# Designing a minibinder against an Mth938-like protein

The target was an Mth938-like domain-containing protein from Burkholderiales.

Target sequence: MKLHAERIEGTNAIARHGKDGVMVNGVQFTSSVVVPWTGLVTLWPVARFADLNTEHFAALAQHEPELILFGSGEKLRFPPASLLRTLIDRRIGFETMDTAAACRTYNVLLSEGRNVVAGLLFEH

Starting binder: MKLSKEELAKKLEKLQKKINKLKEKYEKTKDPNYAKNASKDKEFRELFLKKSIVYLKYYYLQLDPKSQKNIEKLMEKKKKELKKLQ

Predicted complex (target, then binder):
């Protein structure tokens, strides 16, 4: 889906998203990616939902966000509770949705000024 | 009455569909500020908070009492935000 959105200075808006990935700051990412509200956009080294582990979610939490958005791929899938325990115990907000919905929700929350991190799973 | 894990999952899917339809409405306007406009929409904010509360209930059922206490505090924060909108 192509979006035209006004760039918020110093933040990482998702300019474009689709089955093939996302574009952030003029860079196309075709693999799973971590998009923090500010700072570096990095590869998320996980390609399948079944391979998610606590370290993958810890990578999202290192940005100290108020909310993590997990894009679970093409369809909504709920991570096992054991993977979320540390986030819950740190009282970091966590939301799960399909990856396309996560991209749209991320942009909405970013525009509200929220400290949000998106962990976007792409399974090819 | 307590909803099952499966009933909560179905409720989450339903809420997500409503949220998606509302965001699509704003995207169709082709307003360059559509995301900011959506973020101010009372219905969007209410639906997202309602989904967040149901999402926390979904994991509450699957976690130990220590984690359940932390979920309760997260839920109370979301419920306070929701009440301010209503």
């Amino acid at each position: 889906m192509k979006l035209h959105a006004e760039r918020i200075e110093g933040t990482n808006a998702i300019a474009r998203h689709g089955k093939d990935g996302v574009m952030v700051n003029g860079v196309q990412f075709t693999s799973s990616v971590v998009v923090p509200w500010t700072g570096l956009v990095t590869l998320w080294p996980v390609a399948r939902f079944a391979d998610l582990n606590t370290e993958h979610f810890a990578a999202l939490a290192q940005h100290e966000p108020e909310l993590i958005l997990f894009g679970s791929g093409e369809k909504l899938r709920f991570p096992p509770a054991s993977l979320l325990r540390t986030l819950i115990d740190r009282r970091i907000g966590f939301e799960t949705m399909d990856t396309a919905a996560a991209c749209r929700t991320y942009n909405v929350l970013l525009s509200e000024g929220r400290n949000v991190v998106a962990g976007l799973l792409f399974e090819h | 009455m307590k909803l099952s894990k499966e009933e909560l999952a179905k409720k989450l899917e339903k809420l997500q569909k409503k949220i998606n339809k509302l965001k699509e409405k704003y995207e169709k306007t082709k307003d360059p500020n559509y995301a900011k406009n959506a973020s101010k929409d009372k219905e969007f904010r209410e639906l997202f908070l309602k989904k967040s509360i149901v999402y926390l209930k979904y994991y509450y059922l699957q976690l130990d009492p220590k984690s359940q206490k932390n979920i309760e505090k997260l839920m109370e924060k979301k419920k306070k935000e929701l009440k301010k909108l209503q």

None of these binders was made or assayed; all structures and binding effects are predictions.

## The surface around the target's F78 and R104

Round 1 combined N20F, K51H, Y58W and Y59I. On the target, the binder's N20 had grazed R104, K51 had formed a salt bridge with E95, Y58 had touched F78, and Y59 had hydrogen-bonded to the P79 backbone. The predicted verdict was no real change, so the starting design stayed. F20 leaned on the target's R104, H51 hydrogen-bonded to E95, W58 kept F78, and I59 met L84 and I88. New packing may have offset the lost polar contacts.

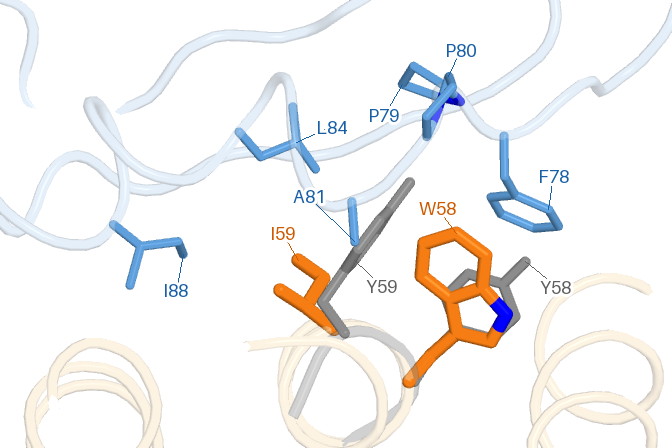
Y59I and Y58W near the target's F78, L84 and I88, with old side chains gray, new ones orange and target residues blue. Each close-up shows one of several predicted models, with close polar atoms joined by dashes; the text counts only contacts that most of the models share.

Round 2 tried A9F, E13V, Q16D and L74D, at positions touching the target's F78, L76, M97 and R91, respectively. The variant was a weaker predicted binder than the starting design. The binder's D74 gained a salt bridge to the target's R91, but K51 lost its bridge, and D16 sat near the target's D98, where two negative charges probably repelled.

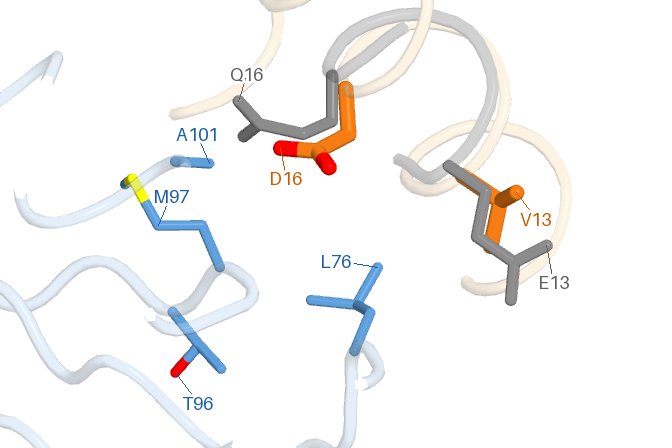
Q16D and E13V beside the target's L76 and M97.

Round 3 paired K23R with A35L. The binder's K23 had touched the target's R104 and hydrogen-bonded to T105, while A35 had met N107, V108 and S111. The pair was expected to bind more strongly and became the best design so far. R23 gave up the hydrogen bond but reached the target's V108, and L35 kept alanine's partners. Better burial of V108 may have outweighed placing two arginines close together.

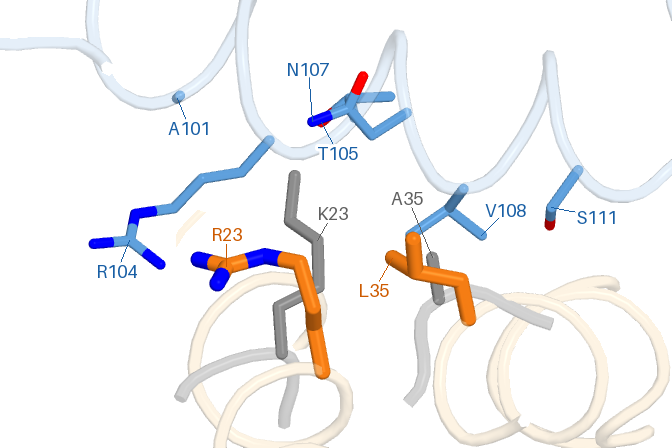
K23R and A35L along the target's R104, T105, N107 and V108.

## The target's A81, E95 and M97

Round 4 introduced N33H, S52K, Q62Y and L63E. The binder's N33 had no lasting contact; S52 had hydrogen-bonded to the target's E95, Q62 had touched A81, and L63 had touched A81 and R85. Modelling suggested far lower affinity, and the set was dropped. No reliable bound arrangement emerged, so contacts could not explain the loss.

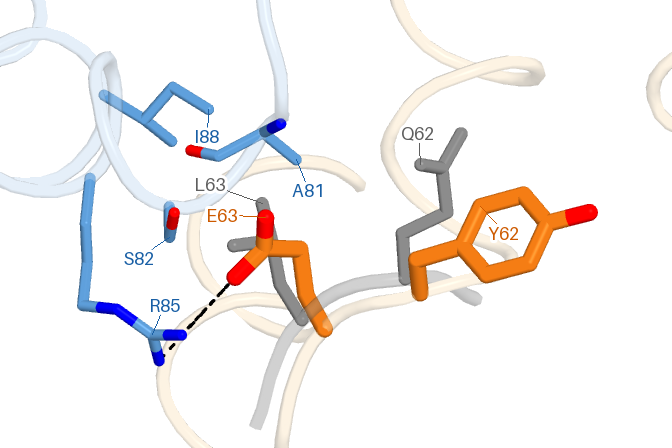
L63E and Q62Y near the target's A81 and R85.

Round 5 made S39V, Y58F, L63Q and K73W, whose original residues had rested against the target's V108 and E112, F78, A81 and R85, and R91, respectively. The computed verdict was unfavorable, and none was kept. The binder's Q63 hydrogen-bonded to the target's A81 backbone and reached I88 but left R85; the other three kept their partners. L35 also lost its backbone bond to the target's S111. Either loss could have contributed.

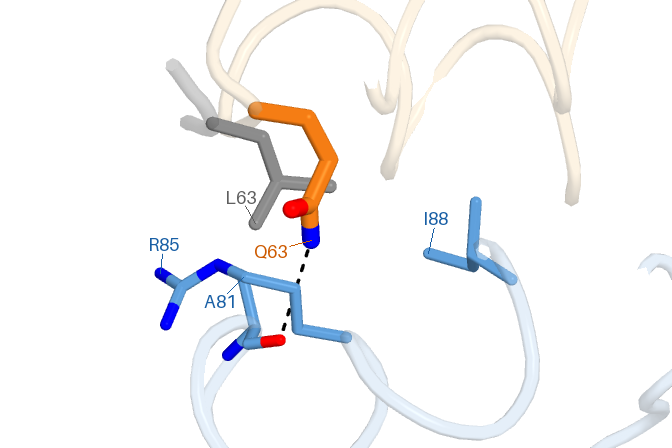
L63Q among the target's A81, R85 and I88.

Round 6 paired Q16Y with S52Q. The binder's Q16 had lain against the target's M97, and S52 had hydrogen-bonded to E95. Set against the best design so far, this was a much weaker predicted binder. Y16 formed hydrogen bonds to the target's D98 and R104, but Q52 merely touched E95, and K51 lost its bond to the T96 backbone. Both rounds that enlarged the binder's S52 fared very poorly, hinting at limited room there.

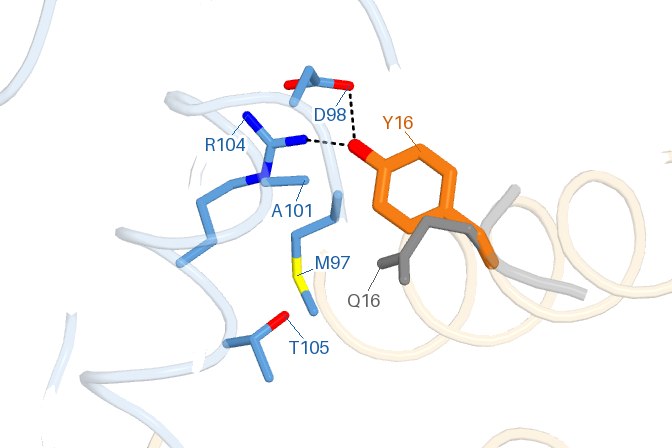
Q16Y near the target's M97, D98, A101 and R104.

Round 7 tried A9L and Q16H, at positions touching the target's F78 and M97. Weaker binding was expected, and the pair was discarded. L9 kept the target's F78, while H16 kept M97 and added L76 and a hydrogen bond to D98. The binder's L35 again lost its backbone bond, but the contacts offered no clear explanation.

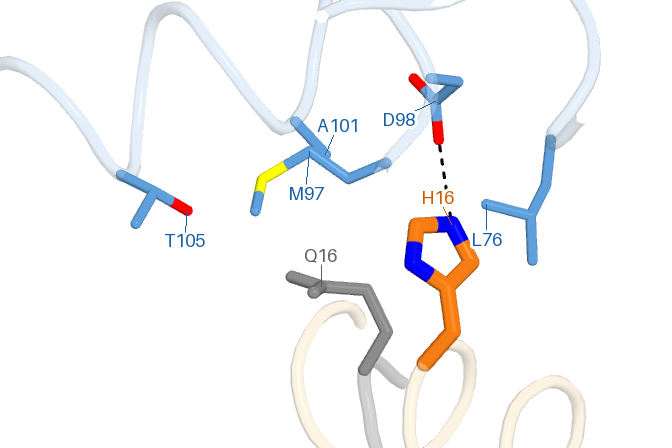
Q16H beside the target's L76, M97 and D98.

Round 8 combined A9L, A38L, Y55F and Q62P. On the target, the binder's A9 had touched F78, A38 had met V108, Y55 had covered F78 and F94 through T96, and Q62 had met A81. The prediction put affinity far lower than before, so the set was dropped. L38 and P62 only skimmed their partners, F55 lost the target's E95 and its hydrogen bond to T96, and two bonds to D89 vanished. Proline, which lacks a backbone NH, may have distorted the end of the binder's third helix.

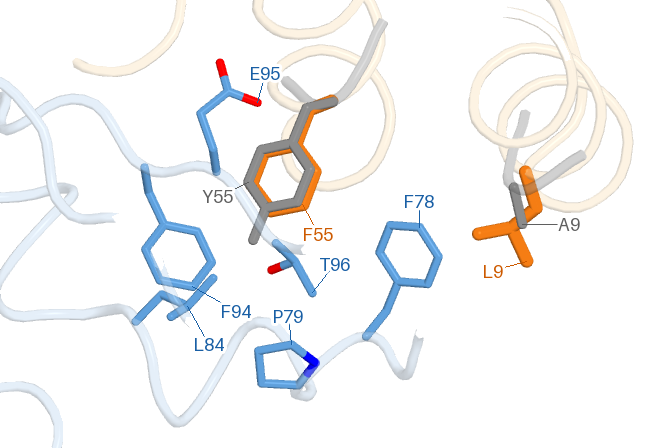
Y55F and A9L near the target's F78, F94, E95 and T96.

## The target's R85, I88 and R91

Round 9 made A38T and L63Y. The binder's A38 had touched the target's V108, and L63 had touched A81 and R85. The predicted verdict was favorable, and both were carried forward. T38 stayed against the target's V108. Y63 kept both partners, added I88 and hydrogen-bonded to the A81 backbone. Tyrosine plausibly combined broad packing with a polar anchor, though its effect was not separated from threonine's.

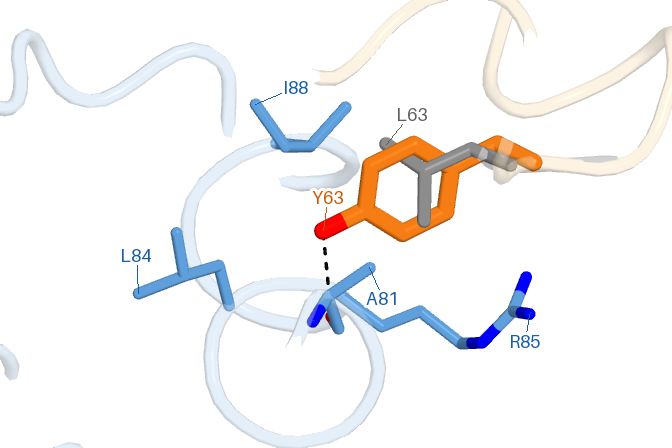
Y63, from L63Y, among the target's A81, R85 and I88.

Round 10 tried E13G and L56Y, at positions that had only brushed the target's L76 and I88. The variant was a roughly equivalent predicted binder and was not adopted. Y56 settled against the target's I88 and hydrogen-bonded to the F94 backbone, while G13 remained marginal. Glycine's cost to helix stability might have cancelled a gain.

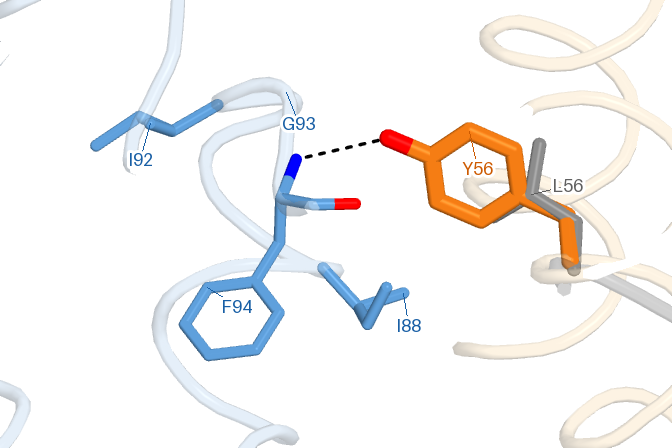
L56Y near the target's I88 and F94.

Round 11 combined A9L, E13R, K36W and N70K. The first three positions had touched the target's F78, L76 and S111, the latter two faintly; N70 had met I88 and hydrogen-bonded to D89 and R91. Binding was expected to be on par with the best design so far, which stood. On the target, R13 bonded to the L76 backbone, W36 met E112, and K70 formed a salt bridge with D89 but left I88 and R91. Gains and losses apparently balanced.

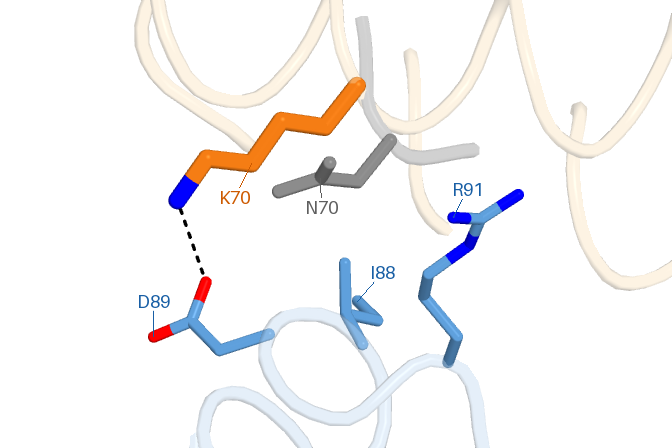
N70K beside the target's I88, D89 and R91.

Round 12 paired E13I with I71T. The binder's E13 had grazed the target's L76, and I71 had rested on I88. Modelling left affinity about where it was, and neither was kept. I13 made no lasting contact and T71 scarcely reached the target's I88, suggesting that both original contacts mattered little.

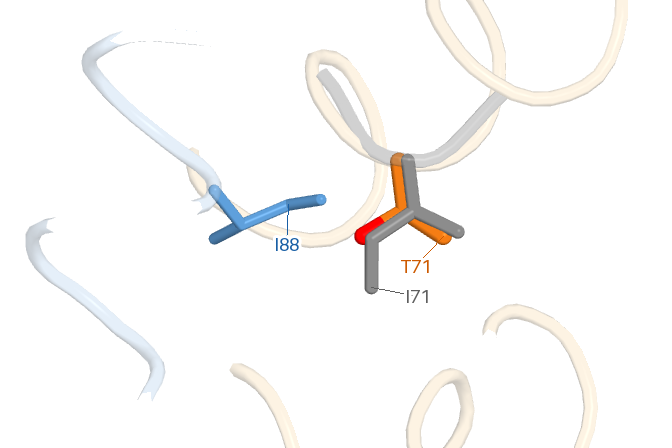
I71T next to the target's I88.

Round 13 tried T29S, at a position with no regular target contact, and L74T, whose leucine had lain against the target's R91. The computed effect was negligible, so the best design so far stayed. S29 remained unengaged, T74 hardly reached the target's R91, and the binder's N70 lost it too. That arginine seemed peripheral.

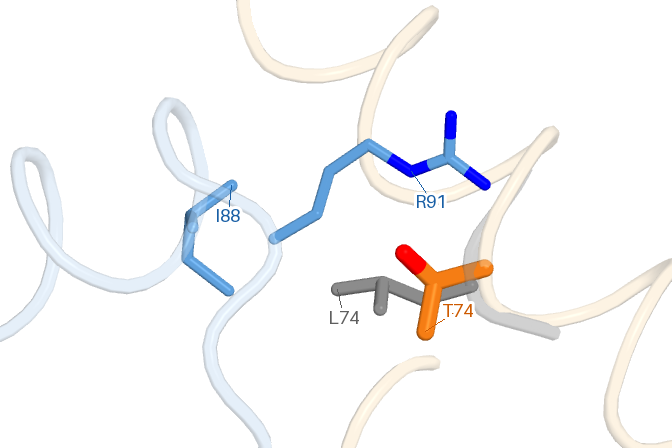
L74T near the target's I88 and R91.

## The target's F78 and the F94–T96 strand

Round 14 introduced A9K, L12V, Y55L and L74M. On the target, the binder's A9 and L12 had touched F78, Y55 had covered F78 and F94 through T96 while hydrogen-bonding to T96, and L74 had met R91. The variant was a stronger predicted binder and became the best design so far. All four positions kept their packing partners, although L55 could not retain the hydrogen bond. The binder's E13 and Q16 now rested on the target's L76, and E13 also reached F78. Smaller residues at 12 and 55 may have let the first helix settle closer.

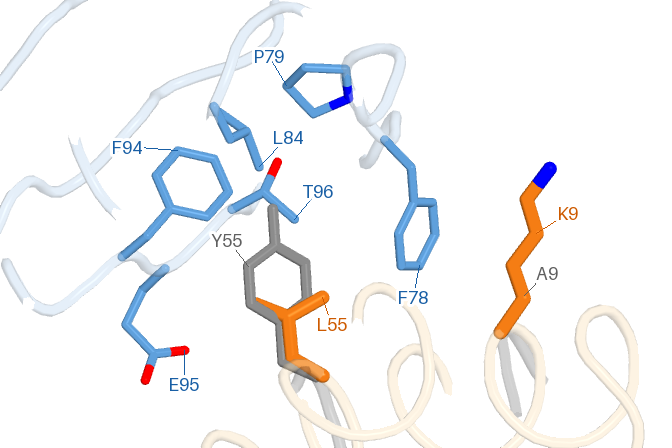
Y55L and A9K near the target's F78, F94, E95 and T96.

Round 15 made K9Q, N20A, Y58K and Y59F. On the target, the binder's K9 and Y58 had touched F78, N20 had skimmed D98 and A101, and Y59 had hydrogen-bonded to the P79 backbone. Weaker binding was expected, and the set was discarded. Q9 kept its contact and A20 had none. K58 nearly left the target's F78, F59 lost the hydrogen bond, and L55 lost E95 and T96. Poorer coverage of this largely hydrophobic patch was a likely cause.

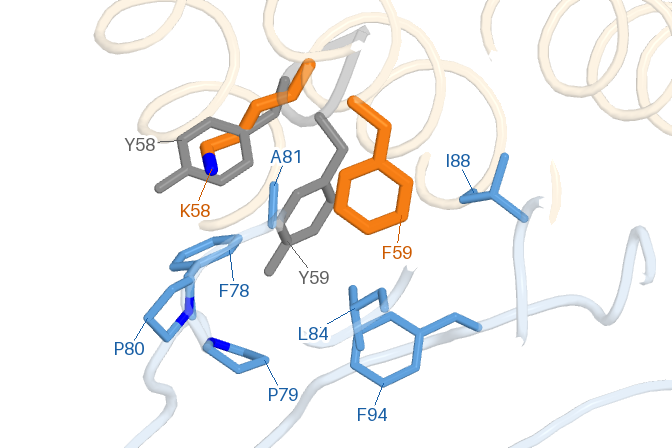
Y59F and Y58K around the target's F78, P79, L84 and F94.

Round 16 paired K51L with N70H. The binder's K51 had bonded to the target's E95 and T96 backbone, while N70 had touched I88 and hydrogen-bonded to R91. Predicted affinity stayed about level, and the pair was not adopted. H70 kept asparagine's contacts and added the target's D89; L51 simply leaned on E95. As in round 1, the salt bridge appeared replaceable.

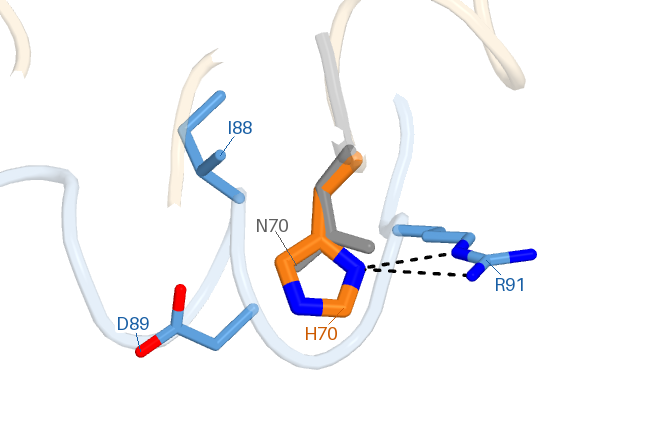
N70H beside the target's I88, D89 and R91.

Round 17 tried K40L, at a position without a stable target contact, and Y58L, whose tyrosine had rested on the target's F78. The predicted verdict was unfavorable, and both were dropped. L40 remained unengaged and L58 still touched the target's F78, but the binder's E27 lost a salt bridge to the target's R104. Leucine may have matched F78 less well than tyrosine, although the effect was not isolated.

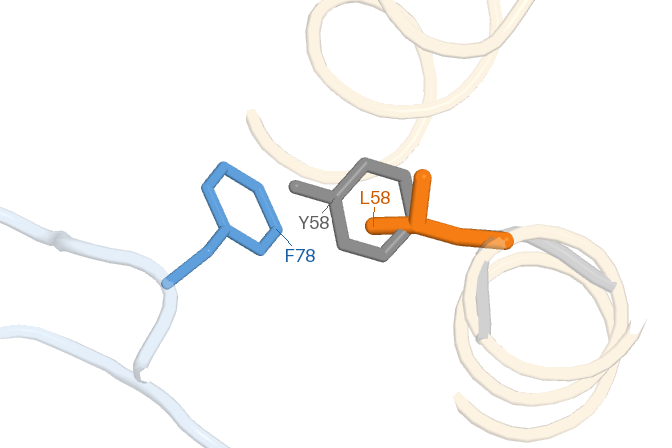
Y58L against the target's F78.

## The whole interface

The best design overall came from round 14 and carried A9K, L12V, K23R, A35L, A38T, Y55L, L63Y and L74M. It was predicted to bind far better than the starting design, with a confidently modelled interface.

Final binder: MKLSKEELKKKVEKLQKKINKLREKYEKTKDPNYLKNTSKDKEFRELFLKKSIVLLKYYYLQYDPKSQKNIEKMMEKKKKELKKLQ

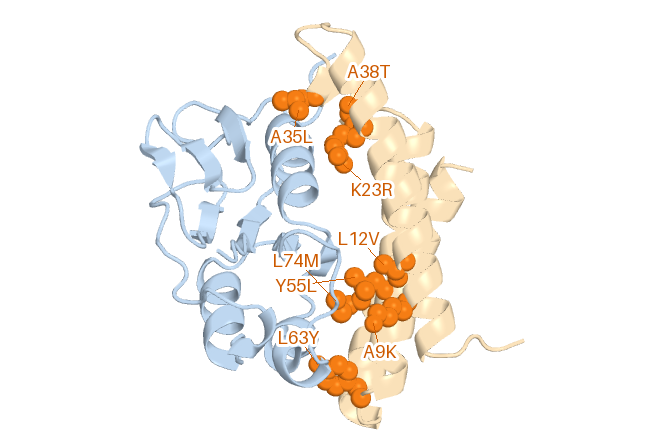
The final complex, with the target pale blue, the binder pale orange and side chains that differ from the start as orange spheres.

Because substitutions always came in groups, preferences at single positions remain inferences. The predictions favor covering the target's F78 and neighboring strand with compact hydrophobic residues at binder positions 12 and 55, supported by K9 and tyrosines at 58 and 59. Around the target's V108, they favor the binder's R23, L35 and T38, with F44 and F48 unchanged throughout. Along the target's A81, R85 and I88, they favor a tyrosine at 63, which can both pack and hydrogen-bond.

Binder positions 13, 51, 70, 71 and 74 appear tolerant. The predictions favor keeping Q16, Q62 and the small, polar S52, since every variant replacing any of them fared worse. They argue against an acid near the target's D98, bulk at binder position 52, proline at 62, and lysine or leucine at 58.